A nanobody on the helices of FlgN

The starting design is a 125-residue nanobody lying across a mostly helical surface of FlgN from an unclassified Proteiniborus. Nothing here is measured: structures and binding effects alike are computational predictions.

The target, possibly one domain of the protein: MVENIIIEMIELTEKKLESLDVILNLKSKQKEVIDQENMDDLSTIIDSIQEQINIIDKIDSLYILKLNELKSSTGMESIAQLNNEMYPKSRVLQDKLSKTNSKLQLIKALDDENNHLINEKFQETKDMLKNLRQGKKMAKGYFTEYNGTMFIDERN

The starting binder: EVQLVESGGGLVQPGGSLRLSCAASGVTSSSYGMGWFRQAPGKGREFVATHRTILGRPRTNYADSVKGRFTISRDNAGNSVYLQMNSLRAEDTAVYYCLFLEGGENGGFILGVYWGQGTQVTVSS

Co-folded model of the target and the binder:
Amino acid sequence: MVENIIIEMIELTEKKLESLDVILNLKSKQKEVIDQENMDDLSTIIDSIQEQINIIDKIDSLYILKLNELKSSTGMESIAQLNNEMYPKSRVLQDKLSKTNSKLQLIKALDDENNHLINEKFQETKDMLKNLRQGKKMAKGYFTEYNGTMFIDERN
Amino acid sequence: EVQLVESGGGLVQPGGSLRLSCAASGVTSSSYGMGWFRQAPGKGREFVATHRTILGRPRTNYADSVKGRFTISRDNAGNSVYLQMNSLRAEDTAVYYCLFLEGGENGGFILGVYWGQGTQVTVSS
Repeated sequence: MVENIIIEMIELTEKKLESLDVILNLKSKQKEVIDQENMDDLSTIIDSIQEQINIIDKIDSLYILKLNELKSSTGMESIAQLNNEMYPKSRVLQDKLSKTNSKLQLIKALDDENNHLINEKFQETKDMLKNLRQGKKMAKGYFTEYNGTMFIDERN
Repeated sequence: EVQLVESGGGLVQPGGSLRLSCAASGVTSSSYGMGWFRQAPGKGREFVATHRTILGRPRTNYADSVKGRFTISRDNAGNSVYLQMNSLRAEDTAVYYCLFLEGGENGGFILGVYWGQGTQVTVSS
């Protein structure tokens, strides 16, 4: 039944929204951790975000199969093409997808803000190292630590 | 309209390798992903691998049954995806479908899916 397929897709989208909420909270905590220059906690936050992205990947793999079933049953090319009067639950799904997009925009804004903040901390460190090199000290290890751990790990 | 052209399937012995290719045309700016699903005779389609952007970052994902044996890659400029399949087993026998995911700018929601016609992979001695 087409309505049952849509209900399952809503349930998958709700689980995805839960993971996005966790990521959003972790990005907010990441800001505080960058301010505190706590590199161990920053690394832990990055790992936790990666775990949530892994969960999202699994959810999306199931969602793609349901989307294919829906396409086969209705002939639609996109969820936006579903007739809300014929399939009343399609409006709920469309609203949930819109909410997903809104959360992703919030997460991206926080990610951009956190990147800016860490670059400020990085520049302060570079300036300190420059002053030390003018006849005082060498502190290159400090620079490498900041570069190595700041953001979501893109490794497979 | 999005069109997908698949190639590289065939007959191979167990332990052998194949490389699948898929090119997409008619792609819109809202696209964020490509990948591979497969369907063995008498079974439903199952996930194999995806290459897509999640939260602004490129990411690959694999089914547990193919991890370490299959590698998905994507060309930097184009809308082509590849699947390098090593250490092939009889249970890998299936029609392999290229897919293209239509979604939002950040790749976090999926509005549509487009499939190729499939390419047969047969692993048999």

Numbering runs sequentially along each chain, not by an antibody scheme. The binder's F37, L99, L101, I110 and W115 gather around target I64. In CDR2, R52 and R59 form salt bridges with target D57, while I54 and L55 lie against target I53. In CDR3, F109 rests on target L97, T100 and N101, and the backbone of L111 hydrogen-bonds to a target loop at I79. Each step alters the incumbent, the best design so far.

The first step is R52A in CDR2, and this form is predicted to perform on a par with the incumbent. Alanine gives up the salt bridges to target D57 and D60, but also removes a positive charge from beside target K16, and binder Y32 gains a hydrogen bond to D60. These effects may offset one another. Arginine stays.

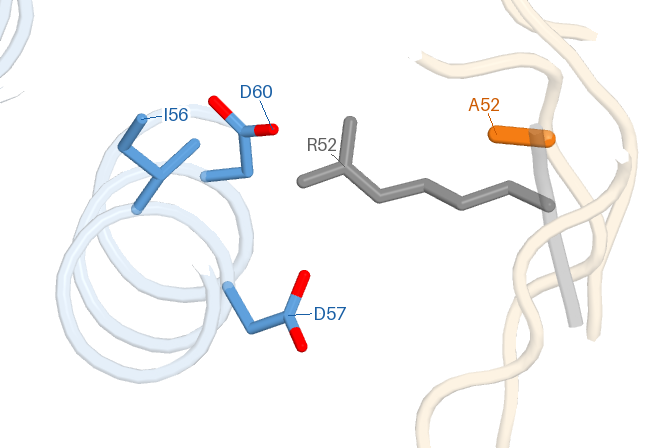
R52A near target I56, D57 and D60, with the old side chain gray, the new one orange and target residues blue. Only one of the repeated predictions is pictured each time, with dashes for its possible hydrogen bonds; the text follows the consensus of the predictions, so the two can differ.

If R52K and I54V are made in CDR2, with L101K and F109W in CDR3, predicted binding falls sharply. The variant cannot be placed reliably on the target, so its contacts are unknown. One plausible cost is replacing a leucine against target I64 with lysine, whose charge is expensive to bury, but no substitution is isolated. None is kept.

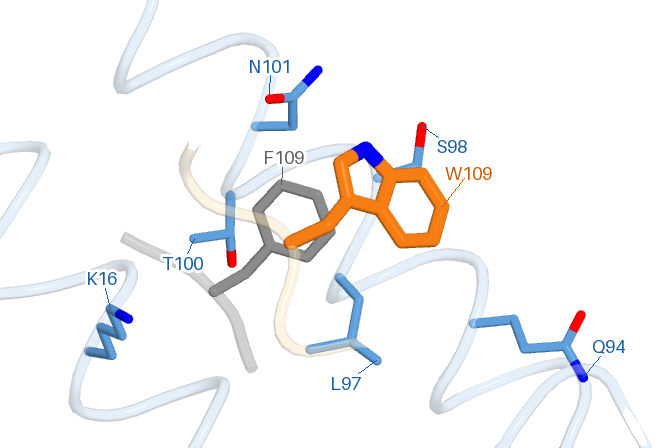
F109W near target K16, L97, T100 and N101.

The binder is next altered by I54G, L55M and R57P in CDR2 and L111F in CDR3. Its modelled grip loosens. Glycine loses target I53, and methionine keeps target L104 and reaches I56 but leaves I23, I53 and I107. Proline gives up target I152 and E154, and F111 only grazes the loop where leucine made a backbone hydrogen bond. Thinner hydrophobic packing probably contributes, and the incumbent stands.

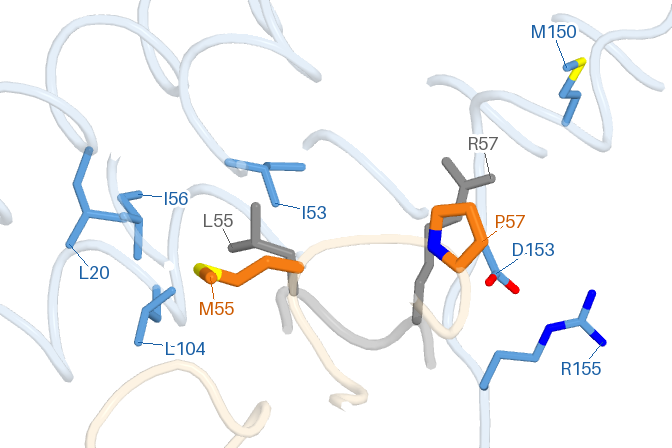
L55M and R57P with target I53, I56, L104 and M150.

The model suggests that I54F in CDR2 with F109Y in CDR3 leaves affinity higher than before. Isoleucine touched only target I53, whereas phenylalanine extends to I56 and L104. Tyrosine keeps target L97 and N101 but loses T100. The broader nonpolar contact at 54 is the likelier cause, although the pair is not separated. Both substitutions are carried forward.

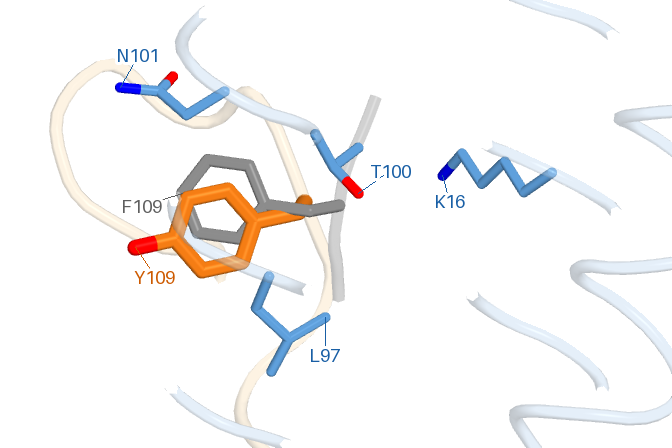
F109Y near target K16, L97, T100 and N101.

The binding prediction for L55F in CDR2 is a gain. In the incumbent, leucine lies against target I107 and K108; phenylalanine spans I23, L104, I107 and I152. Binder Y32 also settles against target D60. The larger ring appears to cover this nonpolar patch more fully, and F55 joins the incumbent.

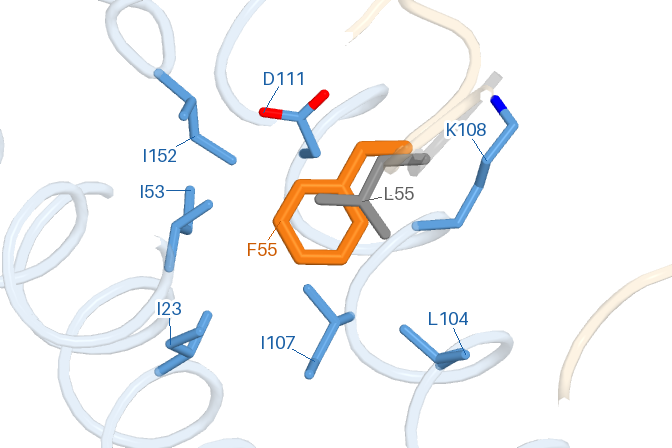
L55F among target I23, L104, I107 and I152.

The form with F55S and R59N in CDR2 and L111D and G112N in CDR3 is predicted to perform better than the incumbent. Serine trades the ring's packing for a hydrogen bond to target D111. N59 hydrogen-bonds to target D57, replacing arginine's salt bridge there and its contacts with I53 and N54.

At the target loop, the binder's own D111 loses leucine's contact with A80 but hydrogen-bonds to S78 and the backbone of I79. Where glycine hardly reached the target, N112 hydrogen-bonds to K71 and the backbone of E77. Short polar side chains suit a loop's exposed backbone, and these bonds may outweigh the lost packing, without showing that serine itself is preferable at 55. All four substitutions are carried forward.

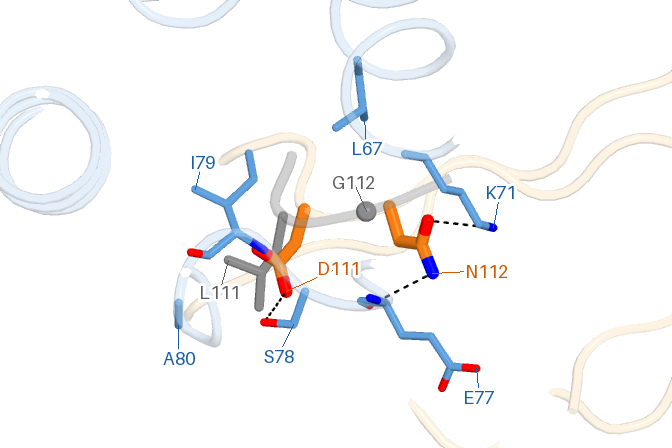
L111D and G112N beside target K71, E77, S78 and I79.

With N59F in CDR2 and I110M in CDR3, predicted binding goes down. Phenylalanine cannot keep the hydrogen bond to target D57 and finds no lasting partner, while methionine reproduces isoleucine's contacts with target D60, Y63 and I64. The binder shifts, and its Y32 parts from target K16 and D60. The lost polar contacts are a likely cost, and neither substitution is kept.

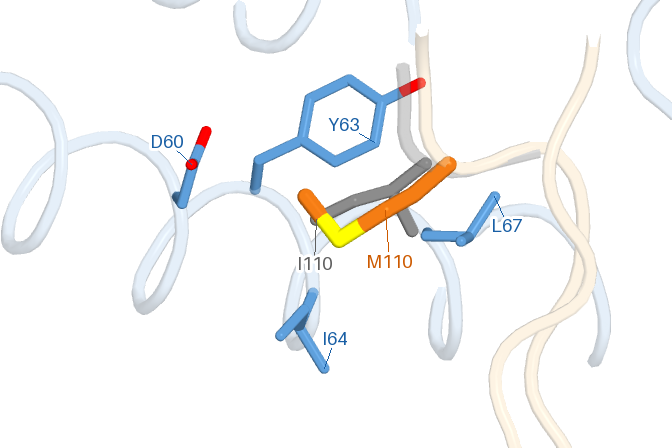
I110M against target D60, Y63, I64 and L67.

CDR3 is then altered by L99T and Y109P, and the computed grip loosens. The smaller, more polar threonine loses leucine's contact with target I64. Proline keeps target L97 and adds T100 and N101, but the pose moves and binder Y32 again disengages. The added contacts apparently fail to repay these losses, so the incumbent remains.

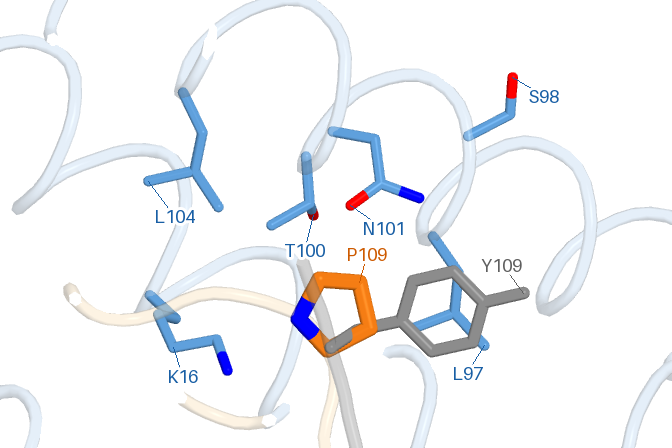
Y109P near target L97, T100 and N101.

The model suggests that Y32Q in CDR1, with E105S, G108V and N112W in CDR3, leaves affinity far lower than before. Q32 loses the hydrogen bonds to target K16 and D60, and S105 loses those to target S98 and N101. Tryptophan lies on target E77 and S78 without asparagine's hydrogen bonds, while valine gains packing on target L104. Added bulk seems a poor exchange for matched polar partners. The set is dropped.

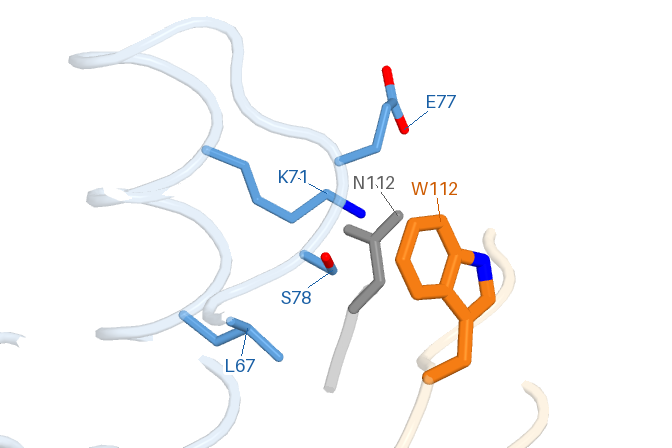
N112W beside target L67, K71, E77 and S78.

For G108R in CDR3, the predicted result is essentially no change. Glycine only brushed the target, whereas arginine hydrogen-bonds to N101 and rests on N101 and L104. Meanwhile binder R52 loses its salt bridge to target D60, and binder E105 its packing on target S98. Gains and losses may cancel, and glycine stays.

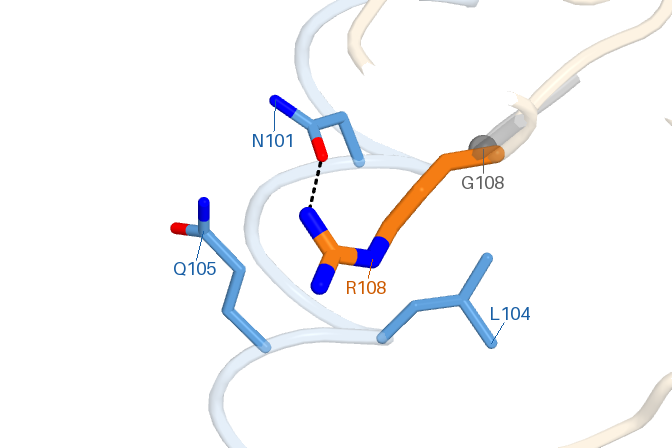
G108R near target N101, L104 and Q105.

The form carrying E105L and N112P in CDR3 is predicted to perform far worse than the incumbent. Leucine loses the hydrogen bonds to target S98 and N101, and proline those to target K71 and E77. The binder shifts and its Y32 comes away. Neither new side chain can hydrogen-bond, and proline may also strain the loop. Both are discarded.

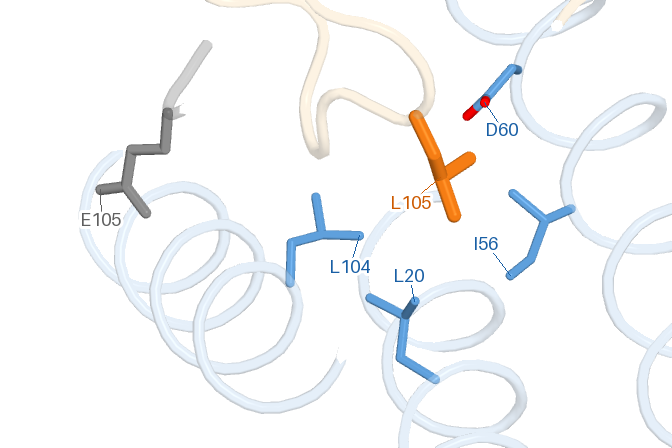
E105L near target I56, D60 and L104, with the old binder laid onto the new pose.

If F54Y and N59R are made in CDR2, with D111L and N112Y in CDR3, computed binding drops steeply. F54 sat among target L20, I23, I53 and L104, but tyrosine only skims I53 and I56, perhaps because its hydroxyl is ill suited to that nonpolar patch. Binder L111 and Y112 still lie against the target loop but lack their predecessors' hydrogen bonds. R59 restores the salt bridge to target D57, evidently without compensating. The incumbent stands.

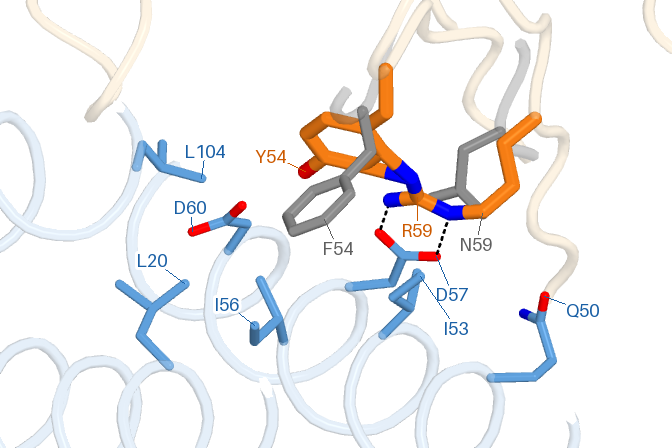
F54Y and N59R with target L20, I53, D57 and L104.

The binder is altered by Y32R in CDR1 and G108D in CDR3. Its predicted grip is greatly loosened. Arginine holds neither of tyrosine's partners, target K16 and D60, and may be repelled by the lysine. Aspartate, replacing a lightly touching glycine, sets a short charged side chain against nonpolar target L104, and binder E105 loses target S98. Either substitution could be costly, and neither is kept.

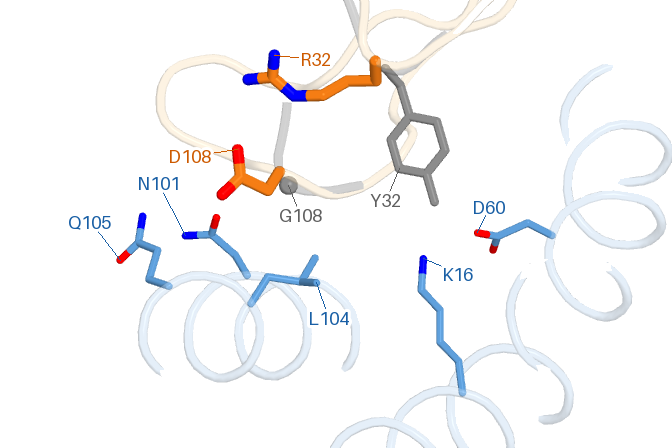
G108D and Y32R with target K16, D60, N101 and L104.

By the model's estimate, L101P with E105D in CDR3 leaves affinity lower than before. Proline retains little of leucine's packing on target I64. Aspartate keeps glutamate's charge but is a methylene shorter and loses the hydrogen bonds to target S98 and N101, which suggests that reach matters at 105. The pair is dropped.

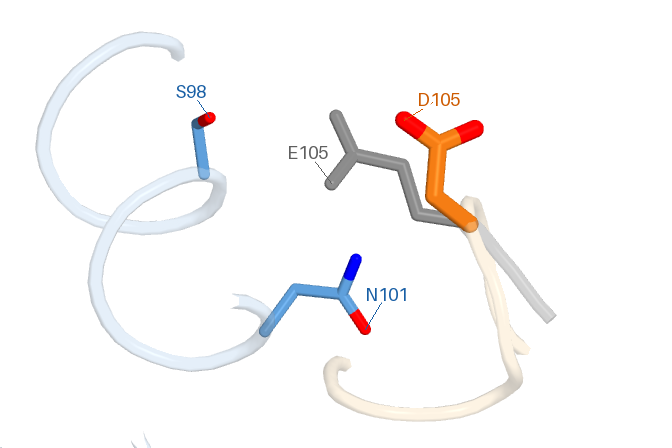
E105D beside target S98 and N101.

The binding prediction for R57K in CDR2 is no appreciable change. Binder R57 has no lasting target contact in the incumbent, and lysine makes none either, which probably explains the indifference. Arginine is retained.

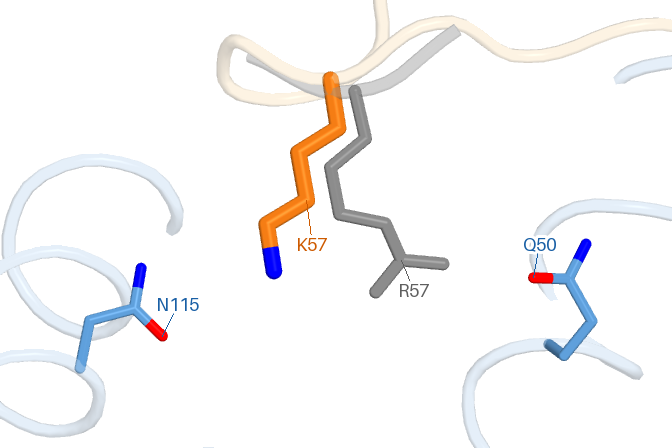
R57K with target Q50 and N115.

The form with I110Q and Y114L in CDR3 is expected to perform far worse than the incumbent. Isoleucine sat against target D60, Y63 and I64, its backbone hydrogen-bonded to Y63; glutamine turns instead to target L97. Leucine loses tyrosine's faint contact with target K71. The pose shifts and binder Y32 disengages. Disruption of the hydrophobic cluster at 110 is the likelier cause, though it is not isolated, and neither substitution is kept.

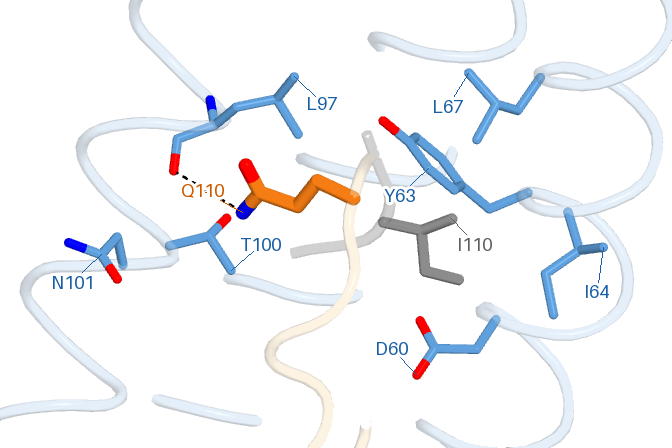
I110Q with target D60, Y63, I64 and L97.

The best design overall comes from the sixth step and carries I54F, L55S, R59N, F109Y, L111D and G112N. It is predicted to bind far better than the start, with a confidently modelled interface.

Its sequence: EVQLVESGGGLVQPGGSLRLSCAASGVTSSSYGMGWFRQAPGKGREFVATHRTFSGRPNTNYADSVKGRFTISRDNAGNSVYLQMNSLRAEDTAVYYCLFLEGGENGGYIDNVYWGQGTQVTVSS

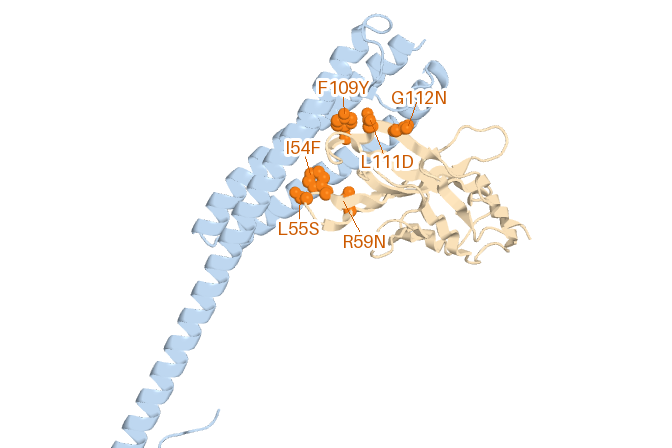
The final complex, with the target pale blue, the binder pale orange and side chains that differ from the start as orange spheres.

The predictions favor a hydrophobic center with well-matched polar groups around it. Binder F37, L99, L101, I110 and W115 supply the nonpolar cluster on target I64, and phenylalanine at 54 covers a second patch of target L20, I23, I53 and L104. Around these, the favored design has tyrosine at 32 for target K16 and D60, glutamate at 105 for target S98 and N101, asparagine at 59 for target D57, and aspartate and asparagine at 111 and 112 for target K71 and the adjoining loop. Most of these preferences are inferred from combined substitutions.

Binder position 55 can serve through either aromatic packing or a small hydrogen-bonding side chain, and R52A, R57K and G108R make little predicted difference. The predictions disfavor combinations that put polar residues or proline into the cluster on target I64, shrink F54 or give it a hydroxyl, displace Y32, shorten E105, or exchange the hydrogen bonds at the target loop for bulk.